Researcher: The target is UPF0225 protein Jden_1581, from Actinomycetes.

Target sequence: MTTPANRHLACPCGSSAPYIACCAPFHGHRATPLTPEQLMRSRYSAYTVGDIDYVRDTWHPDTRPDDLTLDDSLVWTRLRILDAPPVTGDTGYVTFRAHWRDGNARGSMTEQSRFVKVDGQWLYELGEVTQRVTT

Starting minibinder: SREEEAEGLFQYLLAMAYEYAKMTEEAKEAYFEFAETLVKYADEDIEKFLKEGKKAMDKFKSILANN

Predicted structure:
């Protein structure tokens, strides 16, 4: 659900488009992500706007944590898609770098995430963090 | 179906989100108005949503083609 305050803001996912035109339709269930990259961006945005239900509902049930909560002590500040190769069958990968801030601390993480399509829906399955940087 | 047409308007909007940075300022404004129209009518009856949504989409496409 999109609030009036979010209508003019750029989407957190880094597309530079307004949130209402980018990830909000996924969060409001007006459209379903058609690619692993769309799903990855929409999940990142959901983390930043606090939509825990979207994060949970797009997580493969076999790998989803039982008691998912969002850590509101971190501020995710930037997402960069590093690689999003064409999917093969029902499996896809996205490699991304996400930047965060916690008070005066800053950092980033790079992860290769695996996505699987189950019953026509792309789901996040698991990821491998390939780099962490703290400054 | 009408529901598929409605999702199609959102899918077109979403596909163009990745082209937003390359748009002229006039096209960016039309794109924003297109998005606002879909949001404004999203919970109205589906015929009203489709009528207003397609009108906004066609306007955006016209501006995009001329810029």

Modeller: Every structure and outcome here is predicted, and none is measured.

Researcher: The binder's Tyr20 lies against target Ser16, Ala17 and Pro18. What does Tyr20→Val do?

Modeller: It is expected to reduce affinity, and the binder cannot be placed reliably. Valine is probably too short to cover that loop.

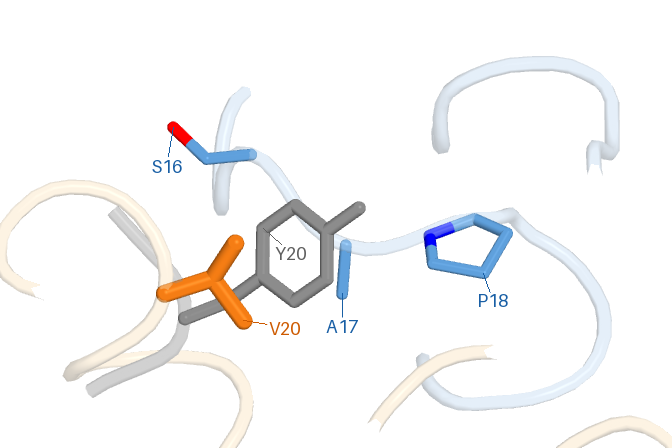
Tyr20→Val, with the old side chain gray, the new one orange, and target Ser16, Ala17 and Pro18 blue. Each close-up shows one of several predicted models, with close polar atoms joined by dashes; the description keeps to bonds found in a majority of the models.

Researcher: And Gln11→Lys/Tyr20→Phe/Phe32→Tyr? Gln11 hydrogen-bonds to the target's Thr32 backbone and touches its Leu34, while Phe32 meets its Arg7, His8, Pro18 and Ile20.

Modeller: This design is a poorer predicted binder, with an uncertain pose. Losing glutamine's hydrogen bond could matter, but the mutations cannot be separated.

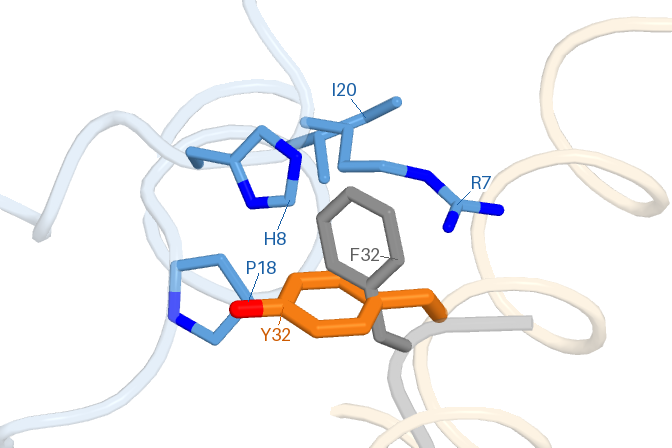
Phe32→Tyr beside target Arg7, His8, Pro18 and Ile20.

Researcher: What about Tyr20→His/Ala42→Trp, where Ala42 only grazes target Arg30?

Modeller: It is expected to be a much weaker binder, and no dependable pose emerges. Either the smaller, more polar ring or the bulky tryptophan could be responsible.

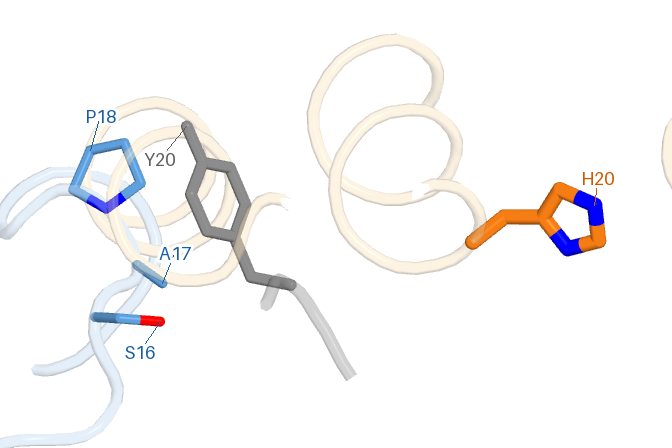
Tyr20→His laid onto the starting pose, near target Ser16, Ala17 and Pro18.

Researcher: And Tyr20→Gln alone, against the same loop?

Modeller: That is predicted to be very harmful, again without a reliable pose. A flexible amide probably cannot replace a broad ring against target Pro18.

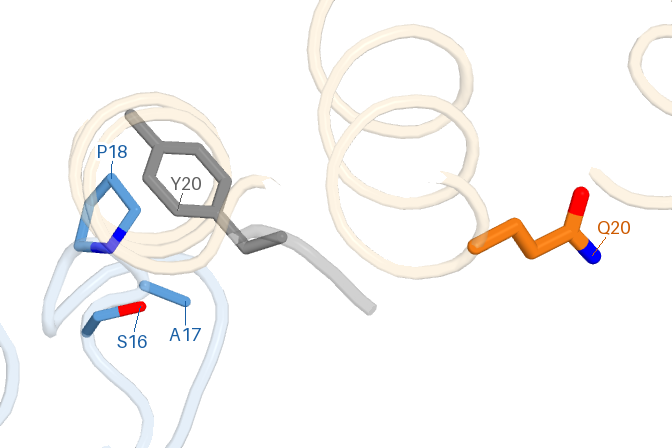
Tyr20→Gln overlaid on the starting pose, with target Ser16, Ala17 and Pro18.

Researcher: In the binder's second helix, Ala35 rests on target Ile20 and Ala21. How does Ala35→Tyr fare?

Modeller: It is expected to reduce affinity sharply, so the starting design remains the current lead. The pose is uncertain, but there is probably no room for a ring against this target helix.

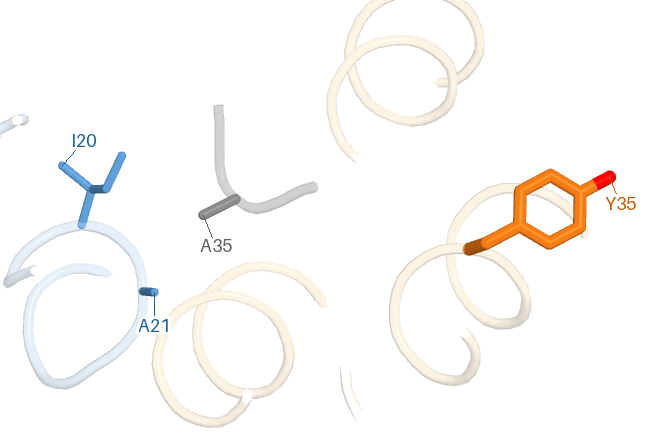
Ala35→Tyr laid onto the starting pose, beside target Ile20 and Ala21.

Researcher: What of Phe10→Tyr/Ala21→Pro? In the binder's first helix, Phe10 contacts target Pro25 and Arg30, and Ala21 brushes target Ser16.

Modeller: The pair is expected to enhance affinity and becomes the current lead. Tyr10 keeps the same partners, Pro21 skims target Ser15 and Ser16, and binder Tyr31 loses its hydrogen bond to the target's Ala21 backbone. These contacts don't explain the gain.

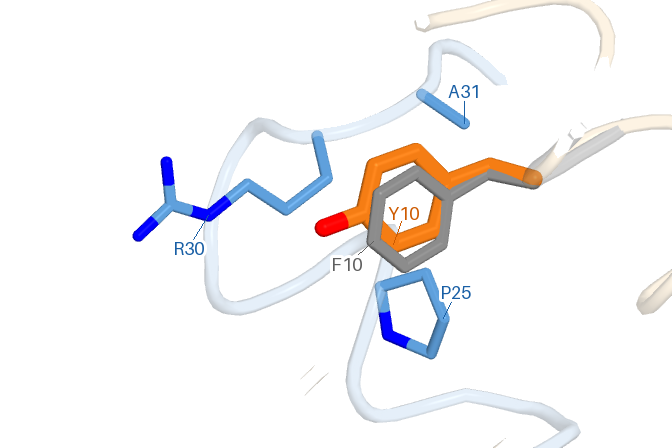
Phe10→Tyr with target Pro25, Arg30 and Ala31.

Researcher: Then Phe32→Glu, replacing the ring against target Arg7, His8, Pro18 and Ile20?

Modeller: This is a better predicted binder, and the mutation is kept. Glu32 touches only target Pro18, while binder Tyr31 regains its hydrogen bond. An acid may suit the surroundings of target Arg7, though no salt bridge appears.

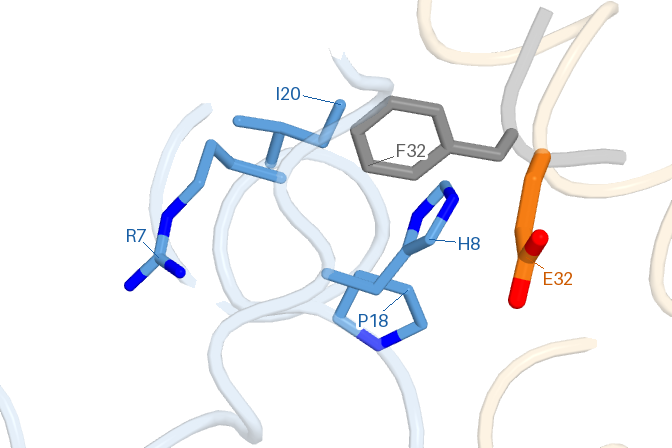
Phe32→Glu near target Arg7, His8, Pro18 and Ile20.

Researcher: How about Glu7→Asp/Ala17→Ser/Ala42→Arg? Glu7 touches target Ala31 and hydrogen-bonds to the Thr32 backbone, binder Ala17 sits on target Cys22, and Ala42 grazes target Arg30.

Modeller: Together they are predicted to be very harmful, leaving no trustworthy pose. Aspartate may fall short, serine may bury a hydroxyl, or arginine may repel target Arg30.

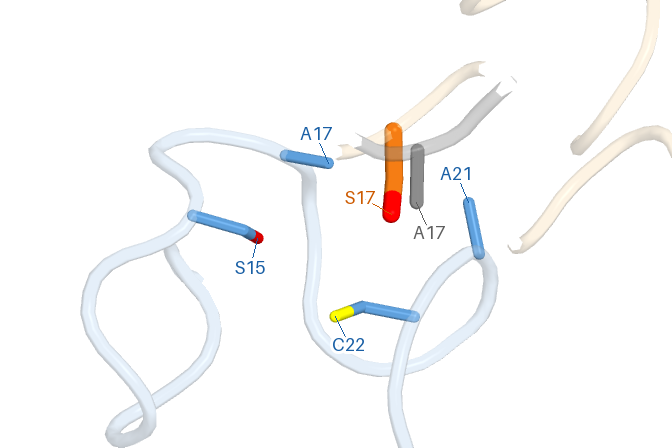
Binder Ala17→Ser among target Ser15, Ala17, Ala21 and Cys22.

Researcher: Binder Leu14 lies against target Cys22, Pro25 and Phe26. What happens with Leu14→Pro?

Modeller: It is expected to enhance affinity greatly and joins the current lead. Pro14 retains only target Phe26, and binder Gln11 gains target Ala31. Binder Glu7 loses that contact, and both Glu7 and Tyr31 lose their hydrogen bonds. Proline usually strains a helix and might reseat this one, but the contacts don't account for so large a gain.

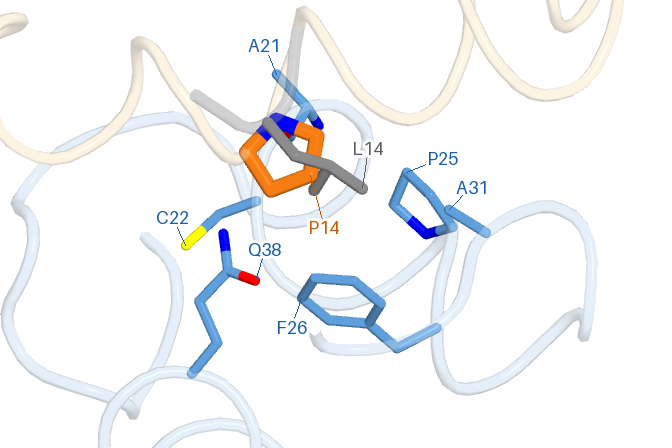
Leu14→Pro facing target Cys22, Pro25, Phe26 and Ala31.

Researcher: And Tyr10→Trp/Pro14→Val/Lys48→Glu? Tyr10 meets target Pro25 and Arg30, Pro14 meets target Phe26, and Lys48, in the third helix, has no lasting target contact.

Modeller: This design is expected to be a stronger binder and becomes the current lead. Trp10 keeps both partners, Val14 reaches target Pro25, Phe26 and Ala31, and Glu48 stays off the interface. Compact valine may fill this nonpolar patch well, though no mutation can be credited alone.

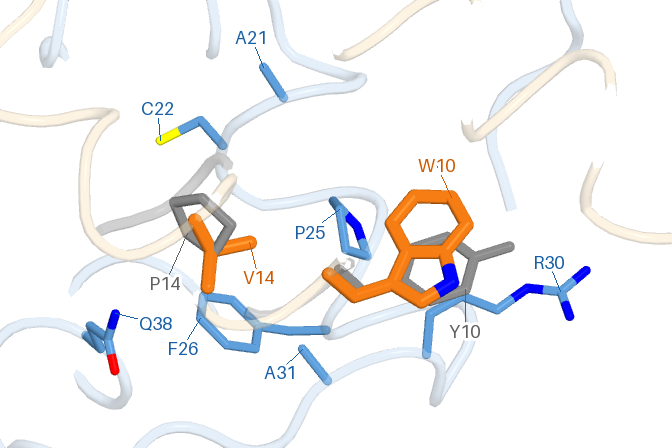
Tyr10→Trp/Pro14→Val with target Pro25, Phe26, Arg30 and Ala31.

Researcher: What does Val14→Ala/Tyr20→Asn do to that patch and to tyrosine's hold on target Ser16 through Pro18?

Modeller: The result is a poorer predicted binder. Ala14 keeps only target Phe26, and Asn20 only target Ala17. Binder Tyr18 loses target Glu37, although binder Glu7 regains target Ala31. The smaller side chains probably cover too little surface.

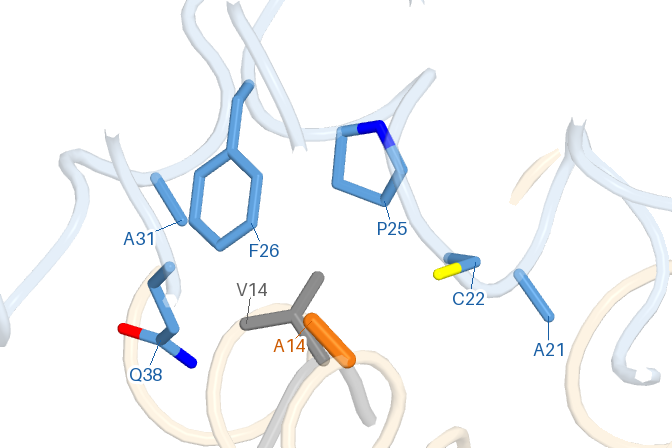
Val14→Ala opposite target Pro25, Phe26 and Ala31.

Researcher: Binder Glu36 lightly touches target Arg7, His8 and Ile20. What about Glu36→Arg?

Modeller: Predicted affinity is essentially unchanged, and the current lead stays. Arg36 merely brushes target Ile20, suggesting a peripheral position that accepts either charge.

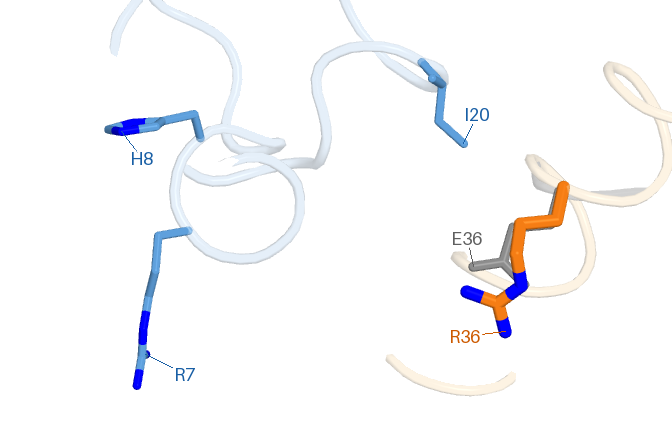
Glu36→Arg near target Arg7, His8 and Ile20.

Researcher: And Trp10→Gln/Val39→Met? Trp10 covers target Pro25 and Arg30, and Val39 touches target Ile20.

Modeller: That is expected to reduce affinity. Met39 keeps its partner, but Gln10 loses target Pro25. Binder Gln11 also loses target Ala31, and binder Asp43 its salt bridge to target Arg30. The missing ring is the likelier cause, though it isn't isolated.

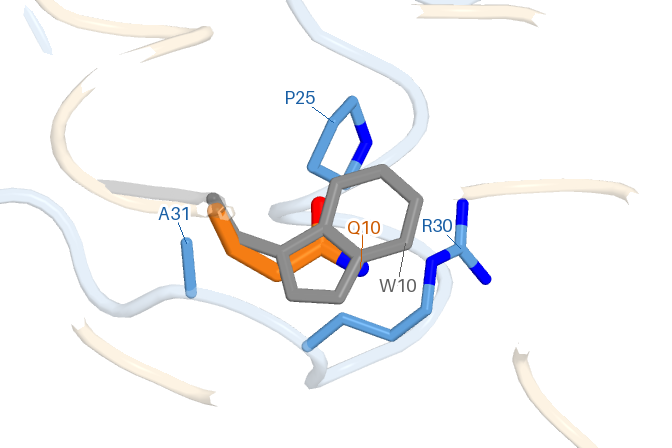
Trp10→Gln beside target Pro25, Arg30 and Ala31.

Researcher: What about Val39→Lys alone, next to target Ile20?

Modeller: It is predicted to be harmless, but isn't kept. Lys39 hardly reaches that isoleucine, while binder Glu36 gains a salt bridge to target Arg7, perhaps compensating.

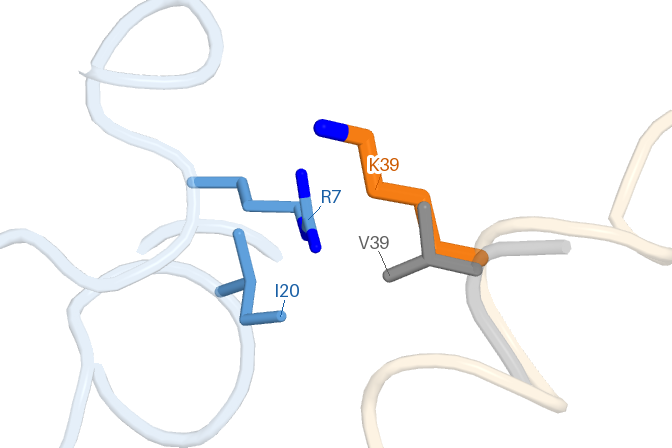
Val39→Lys with target Arg7 and Ile20.

Researcher: How does Trp10→Arg/Pro21→Glu/Tyr31→Phe fare? Trp10 lies on target Pro25 and Arg30, Pro21 skims target Ser15 and Ser16, and Tyr31 contacts target Ala21.

Modeller: It is a far poorer predicted binder. Glu21 and Phe31 keep those contacts. Arg10 hydrogen-bonds to the target's Arg30 backbone, but loses Pro25 and brings two positive charges together. Binder Glu7 regains its hydrogen bond, while Gln11 and Val14 lose target Ala31 and Tyr18 loses target Ser15. Repulsion and lost packing plausibly contribute, though all three mutations remain suspects.

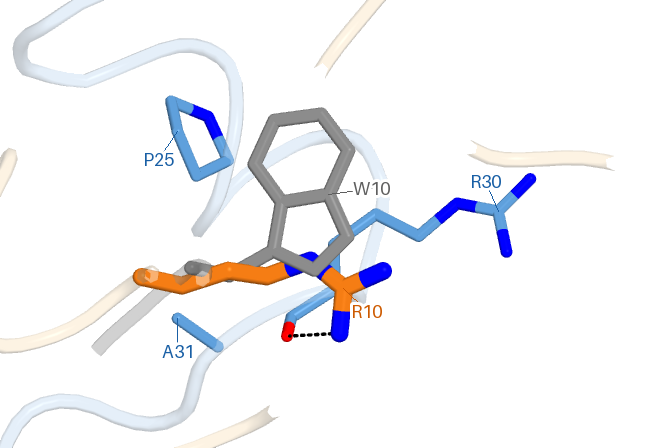
Trp10→Arg near target Pro25, Arg30 and Ala31.

Researcher: And Tyr20→Trp, over target Ser16, Ala17 and Pro18?

Modeller: Expected affinity is about the same, so tyrosine stays. Trp20 keeps those contacts and hydrogen-bonds to the target's Ser16 backbone, while binder Glu36 settles against target Arg7. Either large ring seems to cover the loop adequately.

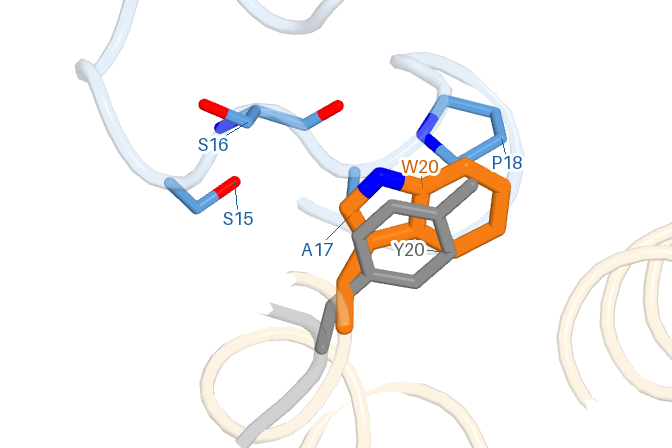
Tyr20→Trp with target Ser15, Ser16, Ala17 and Pro18.

Researcher: Binder Glu7 now only grazes target Arg30 and Thr32. What does Glu7→Ala do?

Modeller: It is predicted to be harmless, and the current lead stands. Ala7 brushes target Arg30, and binder Gln11 loses target Leu34. With its hydrogen bond already gone, the glutamate probably contributes little.

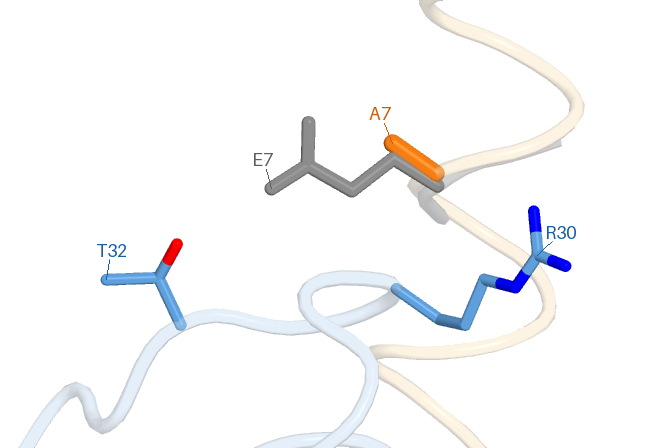
Glu7→Ala beside target Arg30 and Thr32.

Researcher: Which design is best overall?

Modeller: The one carrying Phe10→Trp/Leu14→Val/Ala21→Pro/Phe32→Glu/Lys48→Glu. It is expected to be a far stronger binder than the start, and its interface is confidently modelled.

Final sequence: SREEEAEGLWQYLVAMAYEYPKMTEEAKEAYEEFAETLVKYADEDIEEFLKEGKKAMDKFKSILANN

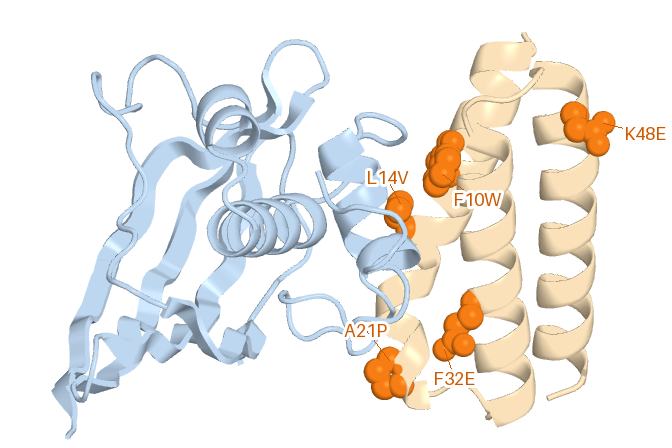
The final complex, with the target pale blue, the binder pale orange and the mutated side chains as orange spheres.

Researcher: What does this target want from a binder?

Modeller: Along the binder's first helix, the predictions favor an aromatic at position 10 against target Pro25 and Arg30, a compact nonpolar residue at 14 against target Phe26, and tyrosine or tryptophan at 20 across target Ser16 through Pro18. Binder Gln11 hydrogen-bonds to the target's Thr32 backbone, and binder Leu13, Ala17 and Tyr18 add packing.

Further along the binder, they favor small Ala35 against target Ile20 and Ala21, and glutamate over phenylalanine at 32, while Asp43 pairs with target Arg30. Binder positions 7, 36 and 39 appear tolerant in the final design. The predictions argue against bulk at 35, small or flexible polar residues at 20 and, less certainly, glutamine or a positive charge at 10.